Scientist: The target is kinesin light chain from Pleosporomycetidae, possibly a single domain: MHRQTLATREKVLGKEHPDTLTSVYCLAYLLADRHRYDESAALYKRACAGYRTVLGNDHPTTRACREHYTKMLASREQDPASLPPKIP

The starting nanobody is: QVQLVESGGGLVQVGGSLRLSCVVSGSIADVNVLGWYRQAPGKRREMVADIFDDGGTDYAGSVKGRFTISRDNAKKTSYLQMNNVKPEDTGVYYCRLFSSSSYWGQGTQVTVSS

The predicted pose of the binder on its target:
Amino acid sequence: MHRQTLATREKVLGKEHPDTLTSVYCLAYLLADRHRYDESAALYKRACAGYRTVLGNDHPTTRACREHYTKMLASREQDPASLPPKIP
Amino acid sequence: QVQLVESGGGLVQVGGSLRLSCVVSGSIADVNVLGWYRQAPGKRREMVADIFDDGGTDYAGSVKGRFTISRDNAKKTSYLQMNNVKPEDTGVYYCRLFSSSSYWGQGTQVTVSS
């Protein structure tokens, strides 16, 4: 598990360091892949906010983080009943 | 039960402005990500804008610089300010809430006429 790597980077580099944020982001992705969606969402939220603060709203890394976050949220609730009909 | 209600749609002239509102009601305590999507006849529903609880925003390239998403967390409301509208902005606009699950509004029609 990557939680020990994150804890080490937080202690050594700080919670807002870009490498720490990358560890948060990577752990969020891994947890989503393992269907641990609530834990994943918390980490994505932290990573997105951190990247926005450090790199800016429009930075490609910040945008990519937000894209992965919203895609993860959409995929865990992918129920056809909540979507419009398929293209006619 | 969570409900999303859009308002503010209607007819607008090319180059004009329109403001859409989406009110979130029900038992959801936190509103994480609010989005606006749109669907033109015969086309797929597409993302227009998202606003995050930290204030971050993302826009579709076709609307960036013309549309502005904002939120009022106290009122649990999202706004989409549509400026300099074009014929291709015509469609049904849907509010979306990303929370523990995704919720959609009923949609509001925007029609851009020349």
């Amino acid at each position: 598990m990557h939680r020990q790597t994150l804890a080490t980077r937080e202690k050594v580099l700080g919670k807002e360091h870009p490498d720490t944020l990358t560890s948060v982001y990577c752990l969020a992705y891994l947890l989503a892949d393992r269907h641990r969606y609530d834990e994943s969402a918390a980490l994505y939220k932290r990573a997105c906010a951190g990247y926005r603060t450090v790199l800016g709203n429009d930075h490609p890394t910040t945008r990519a983080c937000r894209e992965h976050y919203t895609k993860m949220l959409a995929s865990r609730e992918q129920d056809p009943a909540s979507l419009p009909p398929k293209i006619p | 039960q969570v409900q999303l209600v859009e308002s503010g749609g209607g007819l607008v002239q090319v180059g004009g402005s329109l403001r859409l509102s989406c009110v979130v009601s029900g038992s959801i305590a936190d509103v994480n990500v609010l989005g606006w999507y749109r669907q033109a006849p015969g086309k797929r529903r597409e993302m227009v804008a998202d606003i995050f609880d930290d204030g971050g925003t993302d826009y579709a390239g076709s609307v960036k610089g013309r549309f502005t998403i904002s939120r009022d967390n106290a009122k649990k409301t999202s706004y989409l300010q549509m400026n300099n509208v074009k014929p291709e902005d015509t469609g049904v606009y849907y509010c979306r809430l990303f929370s523990s699950s995704s919720y959609w509004g009923q949609g509001t029609q925007v029609t851009v006429s020349s």

Where do they meet?

Colleague: At a mostly helical site. Numbering sequentially along each chain, the binder's CDR2 loop faces target Lys45, Arg52, Arg66 and Tyr69, while CDR3 meets target Leu73, Arg76 and Glu77. Every structure here, like every gain, loss or neutral effect, is computed rather than measured.

Scientist: What does D53Y+D54L do in the first round?

Colleague: It is predicted to diminish binding greatly. Binder Asp53 forms a salt bridge with target Lys45, and binder Asp54 a backbone hydrogen bond with target Arg52. The variant has no reliable pose, perhaps because this basic patch favors acids.

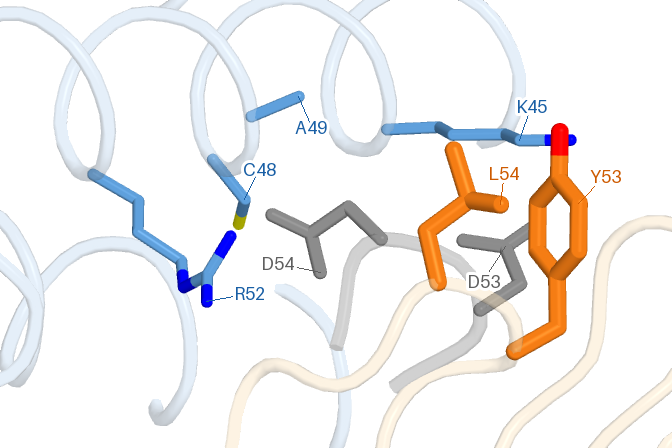
D53Y+D54L overlaid on the earlier pose near target Lys45 and Arg52, with old side chains gray, new ones orange and target residues blue. Throughout, dashed lines are the polar contacts of just the one model drawn; only those that persist from model to model count as bonds in the text.

Scientist: And G56D?

Colleague: Much weaker binding is predicted. Binder Gly56 grazes target Arg52, Asn57 and Arg66, while the aspartate variant cannot be placed confidently. Despite the positive charges nearby, there may be no room for a side chain.

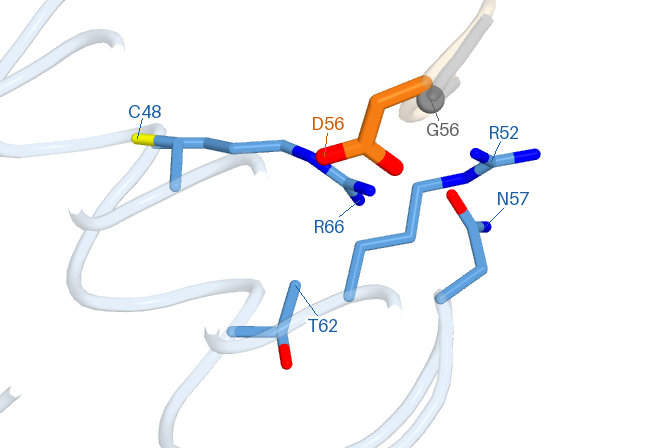
G56D overlaid on the earlier pose near target Arg52, Asn57 and Arg66.

Scientist: What about F98L+S99T?

Colleague: The pair is predicted to boost binding and becomes the reference, the design to build on. Binder Leu98 packs against target Thr70 and Leu73, where phenylalanine meets only Leu73, suggesting a better fit to the helix. Binder Thr99 loses serine's backbone hydrogen bond to target Arg76. Binder Asn32 and Asp53 gain hydrogen bonds to target Tyr69, though the Lys45 salt bridge goes. Neither substitution can be credited alone.

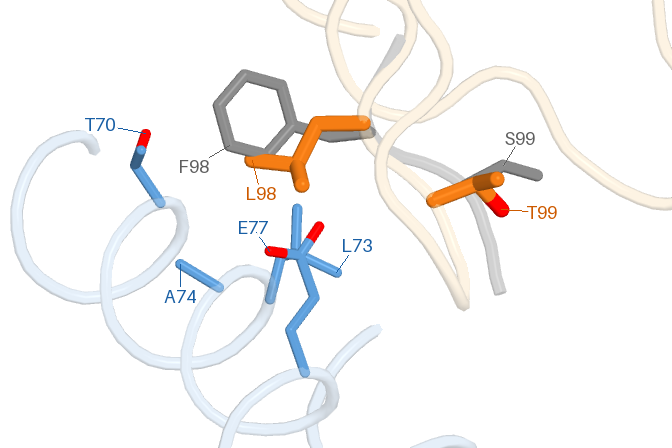
F98L+S99T beside target Thr70 and Leu73.

Scientist: How does D54F+G56A fare?

Colleague: It is predicted to bind far more weakly, with no dependable pose. It removes binder Asp54, now salt-bridged to target Arg52, and adds bulk at binder Gly56. Either could be responsible.

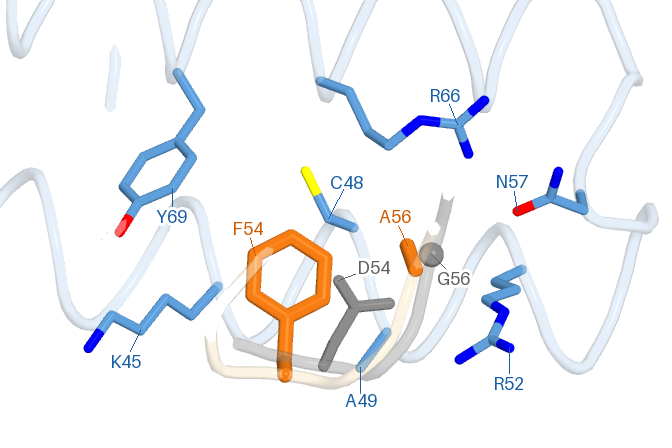
D54F+G56A near target Arg52, Asn57 and Arg66.

Scientist: And S102R?

Colleague: Predicted binding is about the same, so the reference stays. Binder Ser102's backbone hydrogen bond to target Glu77 gives way to a bond from arginine to target Ala74's backbone, plausibly an even trade.

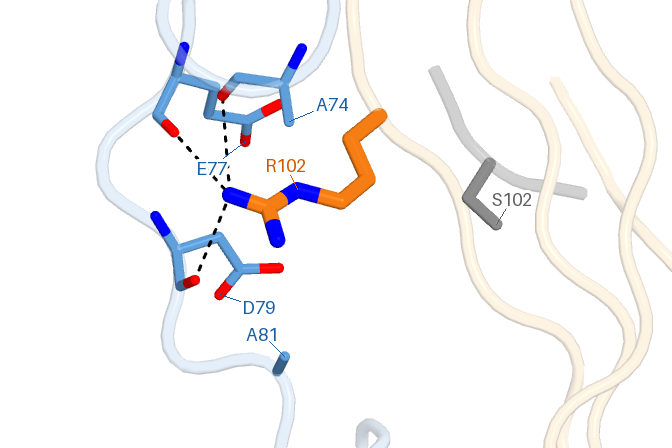
S102R near target Ala74 and Glu77.

Scientist: What happens with S101G?

Colleague: This design is predicted to bind more tightly and becomes the reference. Binder Ser101 only brushes target Glu77, whereas glycine makes a backbone-to-backbone hydrogen bond with target Leu73, and binder Leu98 gains target Ala74. Glycine's flexibility may let the loop settle closer, outweighing lost hydrogen bonds to target Asn57 and Glu77.

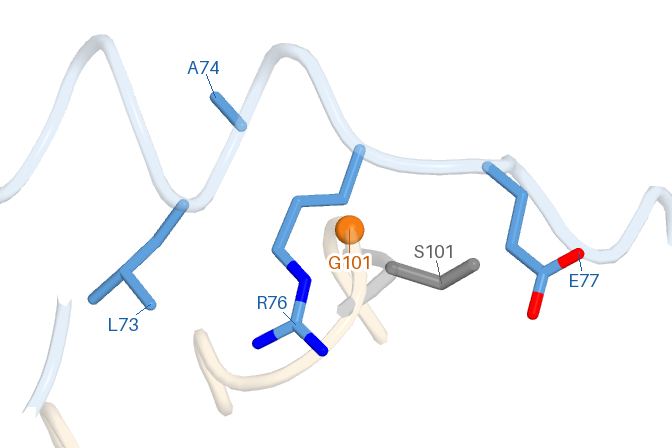
S101G near target Leu73 and Ala74, with the old binder overlaid on the new pose.

Scientist: And V33M+D54Y?

Colleague: Predicted binding diminishes sharply. Binder Met33, like valine, hardly touches the target. Binder Tyr54 packs against target Arg52 and Tyr69 but loses aspartate's salt bridge and backbone hydrogen bond. Binder Gly101's bond to target Leu73 also disappears, so the added packing apparently cannot compensate.

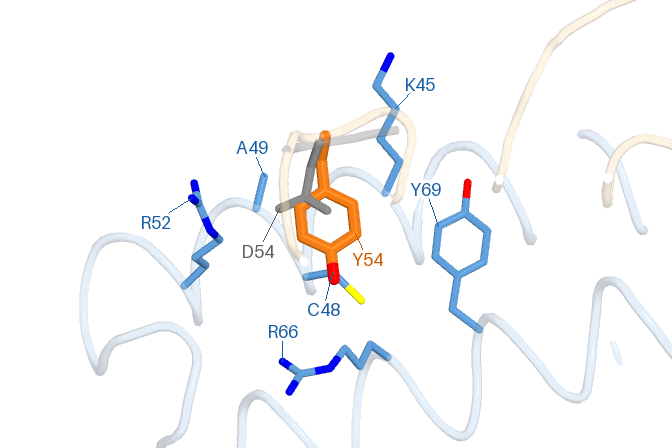
D54Y among target Cys48, Ala49, Arg52 and Tyr69.

Scientist: What about N32A+D54Q?

Colleague: It is predicted to bind much more weakly. Binder Ala32 loses asparagine's hydrogen bond to target Tyr69 and its packing against Leu73. Binder Gln54 keeps aspartate's packing and backbone bond but, being neutral, cannot salt-bridge target Arg52. Either loss may matter.

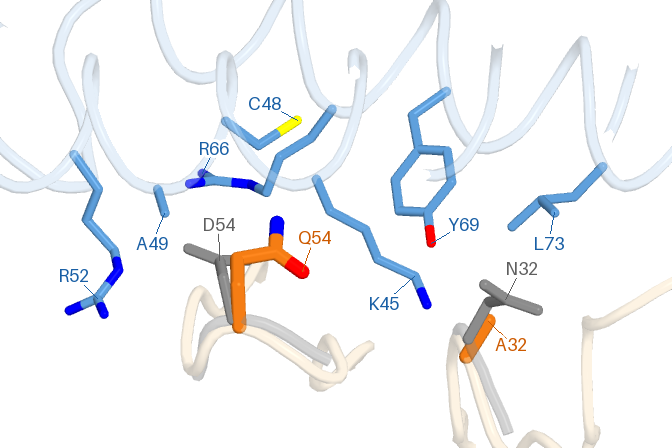
N32A+D54Q near target Arg52, Tyr69 and Leu73.

Scientist: And D54E?

Colleague: Little change is predicted, and the reference keeps aspartate. Glutamate preserves the packing against target Cys48 and Ala49 and both bonds to Arg52, suggesting either acid fits.

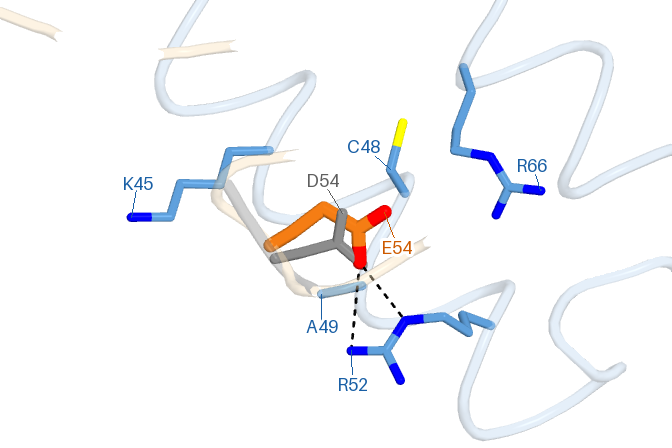
D54E beside target Cys48, Ala49 and Arg52.

Scientist: How does G56S+S102N compare?

Colleague: It is predicted to diminish binding greatly. Binder Ser56 touches as lightly as glycine, and binder Asn102 gains packing against target Glu77, but binder Asp53 loses its hold on target Tyr69 while regaining the Lys45 salt bridge. Replacing glycine may distort CDR2, though this round cannot isolate that.

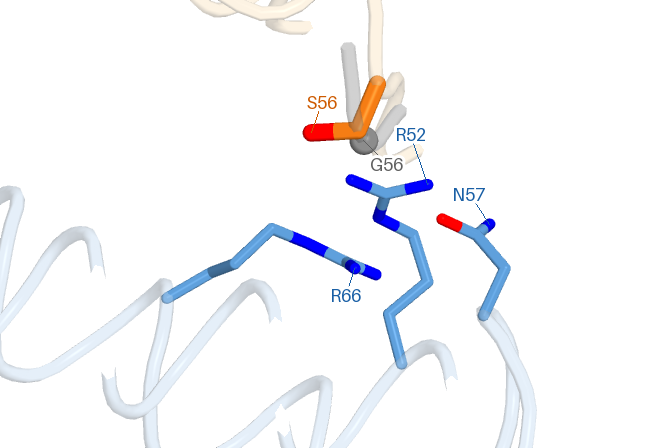
G56S near target Arg52, Asn57 and Arg66.

Scientist: What does V31L+S100R do?

Colleague: It is predicted to boost binding, and both substitutions join the reference. Binder position 31 has no steady contact before or after. Binder Arg100 packs against target Arg76, which serine only skims. Arginines can stack despite their like charges, which might help here, but the two substitutions' effects are not separated.

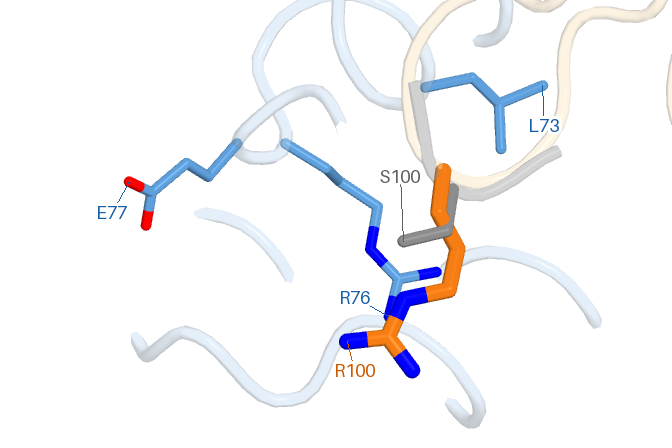
S100R near target Leu73, Arg76 and Glu77.

Scientist: And F52G+T99P?

Colleague: Far weaker binding is predicted, without a trustworthy pose. Glycine removes the ring that binder Phe52 lays against target Arg66 and Tyr69. Proline replaces the lightly contacting binder Thr99 and may strain CDR3.

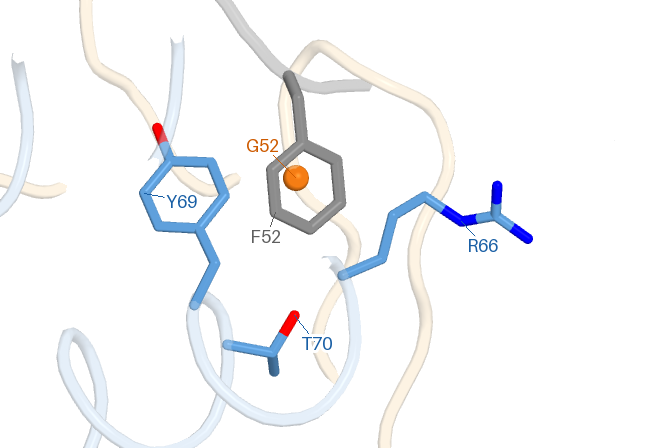
F52G near target Arg66, Tyr69 and Thr70.

Scientist: What about G55N?

Colleague: Predicted binding holds level, and the reference stands. Glycine and asparagine both merely graze target Arg52, so this position seems to contribute little.

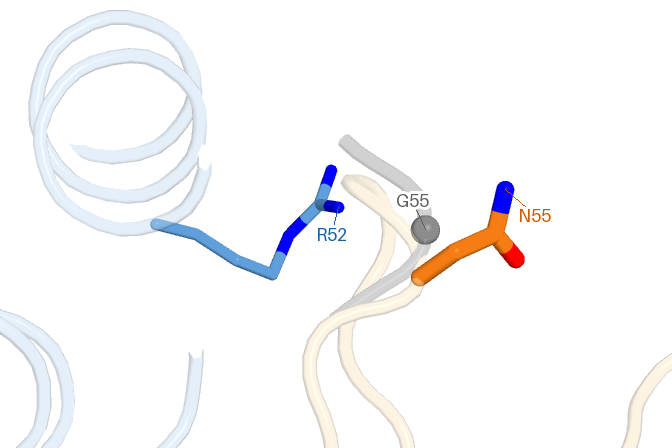
G55N beside target Arg52.

Scientist: And L98T?

Colleague: It is predicted to bind about as tightly, so leucine stays. Threonine keeps target Leu73 and Ala74 but loses Thr70. Binder Asp54 also loses its salt bridge, which suggests that bond alone is not decisive.

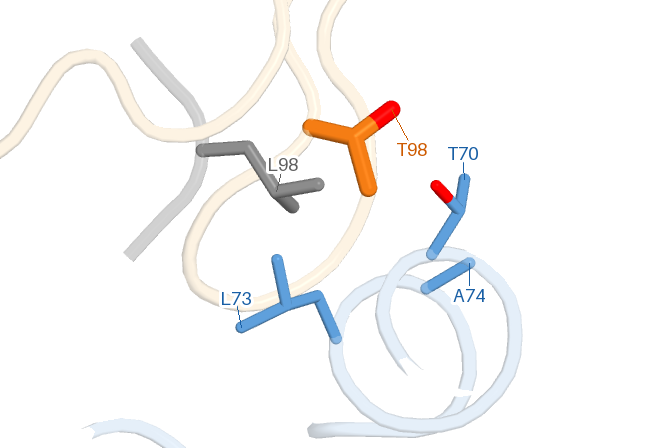
L98T beside target Thr70, Leu73 and Ala74.

Scientist: How does F52R fare?

Colleague: The substitution is predicted to diminish binding severely, and no confident pose emerges. It replaces the ring lying against target Arg66 and Tyr69 with a positive charge, which this basic patch probably repels.

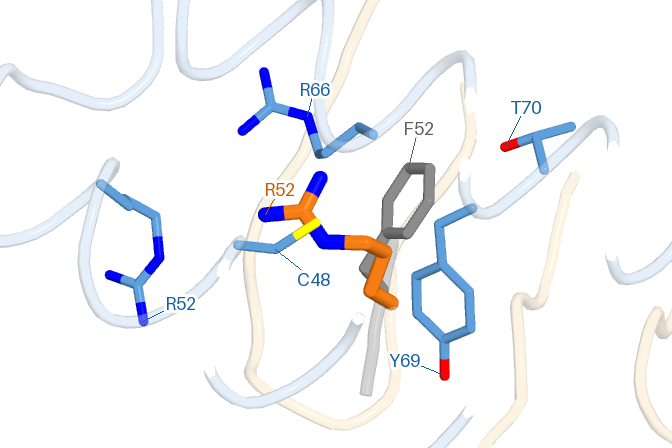
F52R overlaid on the earlier pose near target Arg66 and Tyr69.

Scientist: And T57D?

Colleague: The predicted effect is neutral, so threonine stays. Binder Asp57 keeps the backbone hydrogen bonds to target Asn57 and Arg66 and adds another bond to Asn57. The backbone seems to matter more here than the side chain.

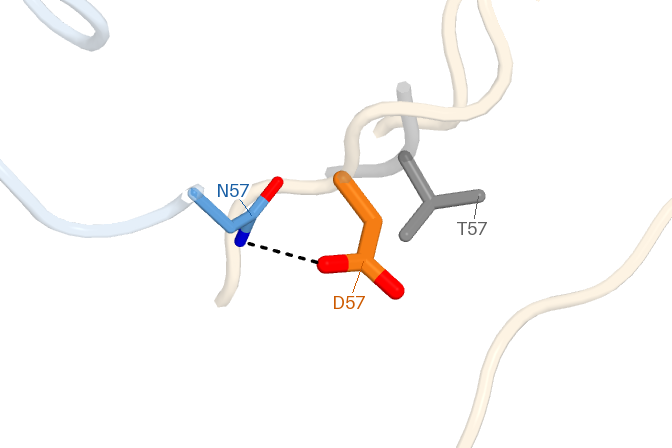
T57D beside target Asn57.

Scientist: What about N32Y+F52Y?

Colleague: The pair is predicted to bind more weakly. Binder Tyr32 packs against target Ala41, Tyr69 and Leu73 but lacks asparagine's hydrogen bond to Tyr69. Binder Tyr52 keeps target Arg66 while trading Tyr69 for Thr70. A poorer grip on Tyr69 is a plausible cause.

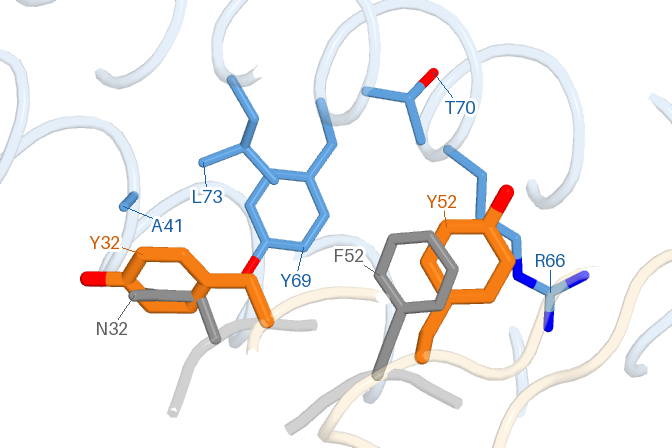
N32Y+F52Y near target Ala41, Arg66, Tyr69 and Thr70.

Scientist: And G55P?

Colleague: Predicted binding is essentially unchanged, and glycine stays. Proline makes the same faint contact with target Arg52, so the loop apparently tolerates rigidity here.

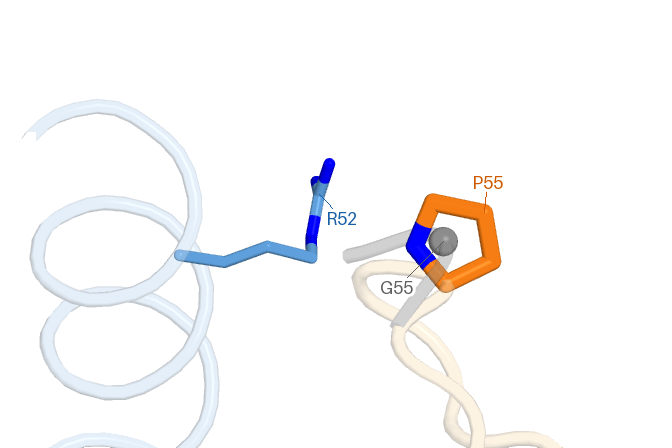
G55P beside target Arg52.

Scientist: What does D58G do?

Colleague: It is predicted to bind far more weakly. Binder Asp58's salt bridge to target Arg66 vanishes and the pose shifts. Binder Leu31 now meets target Ala41, Ala42 and Lys45, but binder Asn32 and Asp53 lose their hydrogen bonds to target Tyr69. The acid probably anchors the binder's orientation.

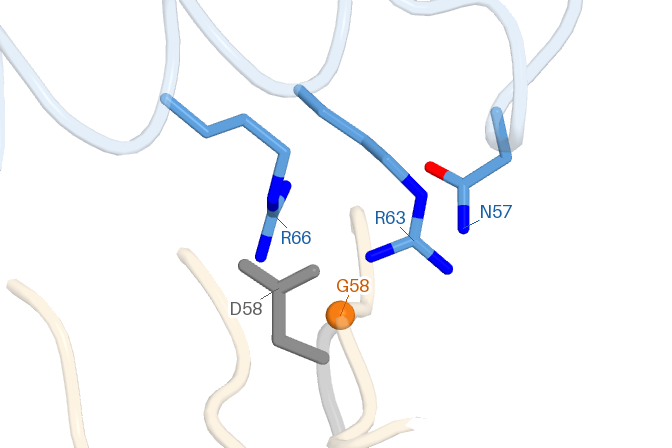
D58G near target Asn57, Arg63 and Arg66.

Scientist: Which design comes out best?

Colleague: The one carrying V31L+F98L+S99T+S100R+S101G, which has a confidently modelled interface and is predicted to bind far more tightly than the start: QVQLVESGGGLVQVGGSLRLSCVVSGSIADLNVLGWYRQAPGKRREMVADIFDDGGTDYAGSVKGRFTISRDNAKKTSYLQMNNVKPEDTGVYYCRLLTRGSYWGQGTQVTVSS

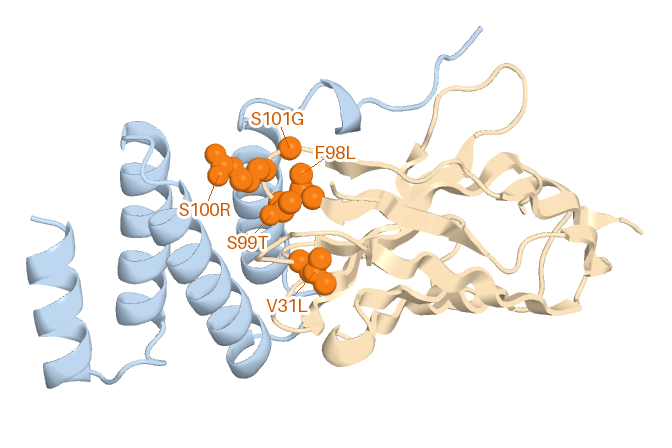
The final complex, target pale blue and binder pale orange, with side chains that differ from the start as orange spheres.

Scientist: So what does this target want from a binder?

Colleague: The predictions favor an acidic CDR2 against the basic patch, with binder Asp58 pairing with target Arg66 and either acid at binder position 54 facing target Arg52. They favor surrounding target Tyr69 with binder Phe52's ring and hydrogen bonds from binder Asn32 and Asp53. In CDR3, they favor leucine or threonine at 98 against target Leu73 and Ala74, glycine at 101 for a backbone bond, and possibly arginine at 100 against target Arg76.

Binder positions 55, 57 and 102 tolerate the single substitutions tried. The predictions argue against removing binder Asp58, replacing Phe52, or adding a side chain at Gly56. Neutral residues at binder position 54 also look risky, although each appears only alongside another substitution.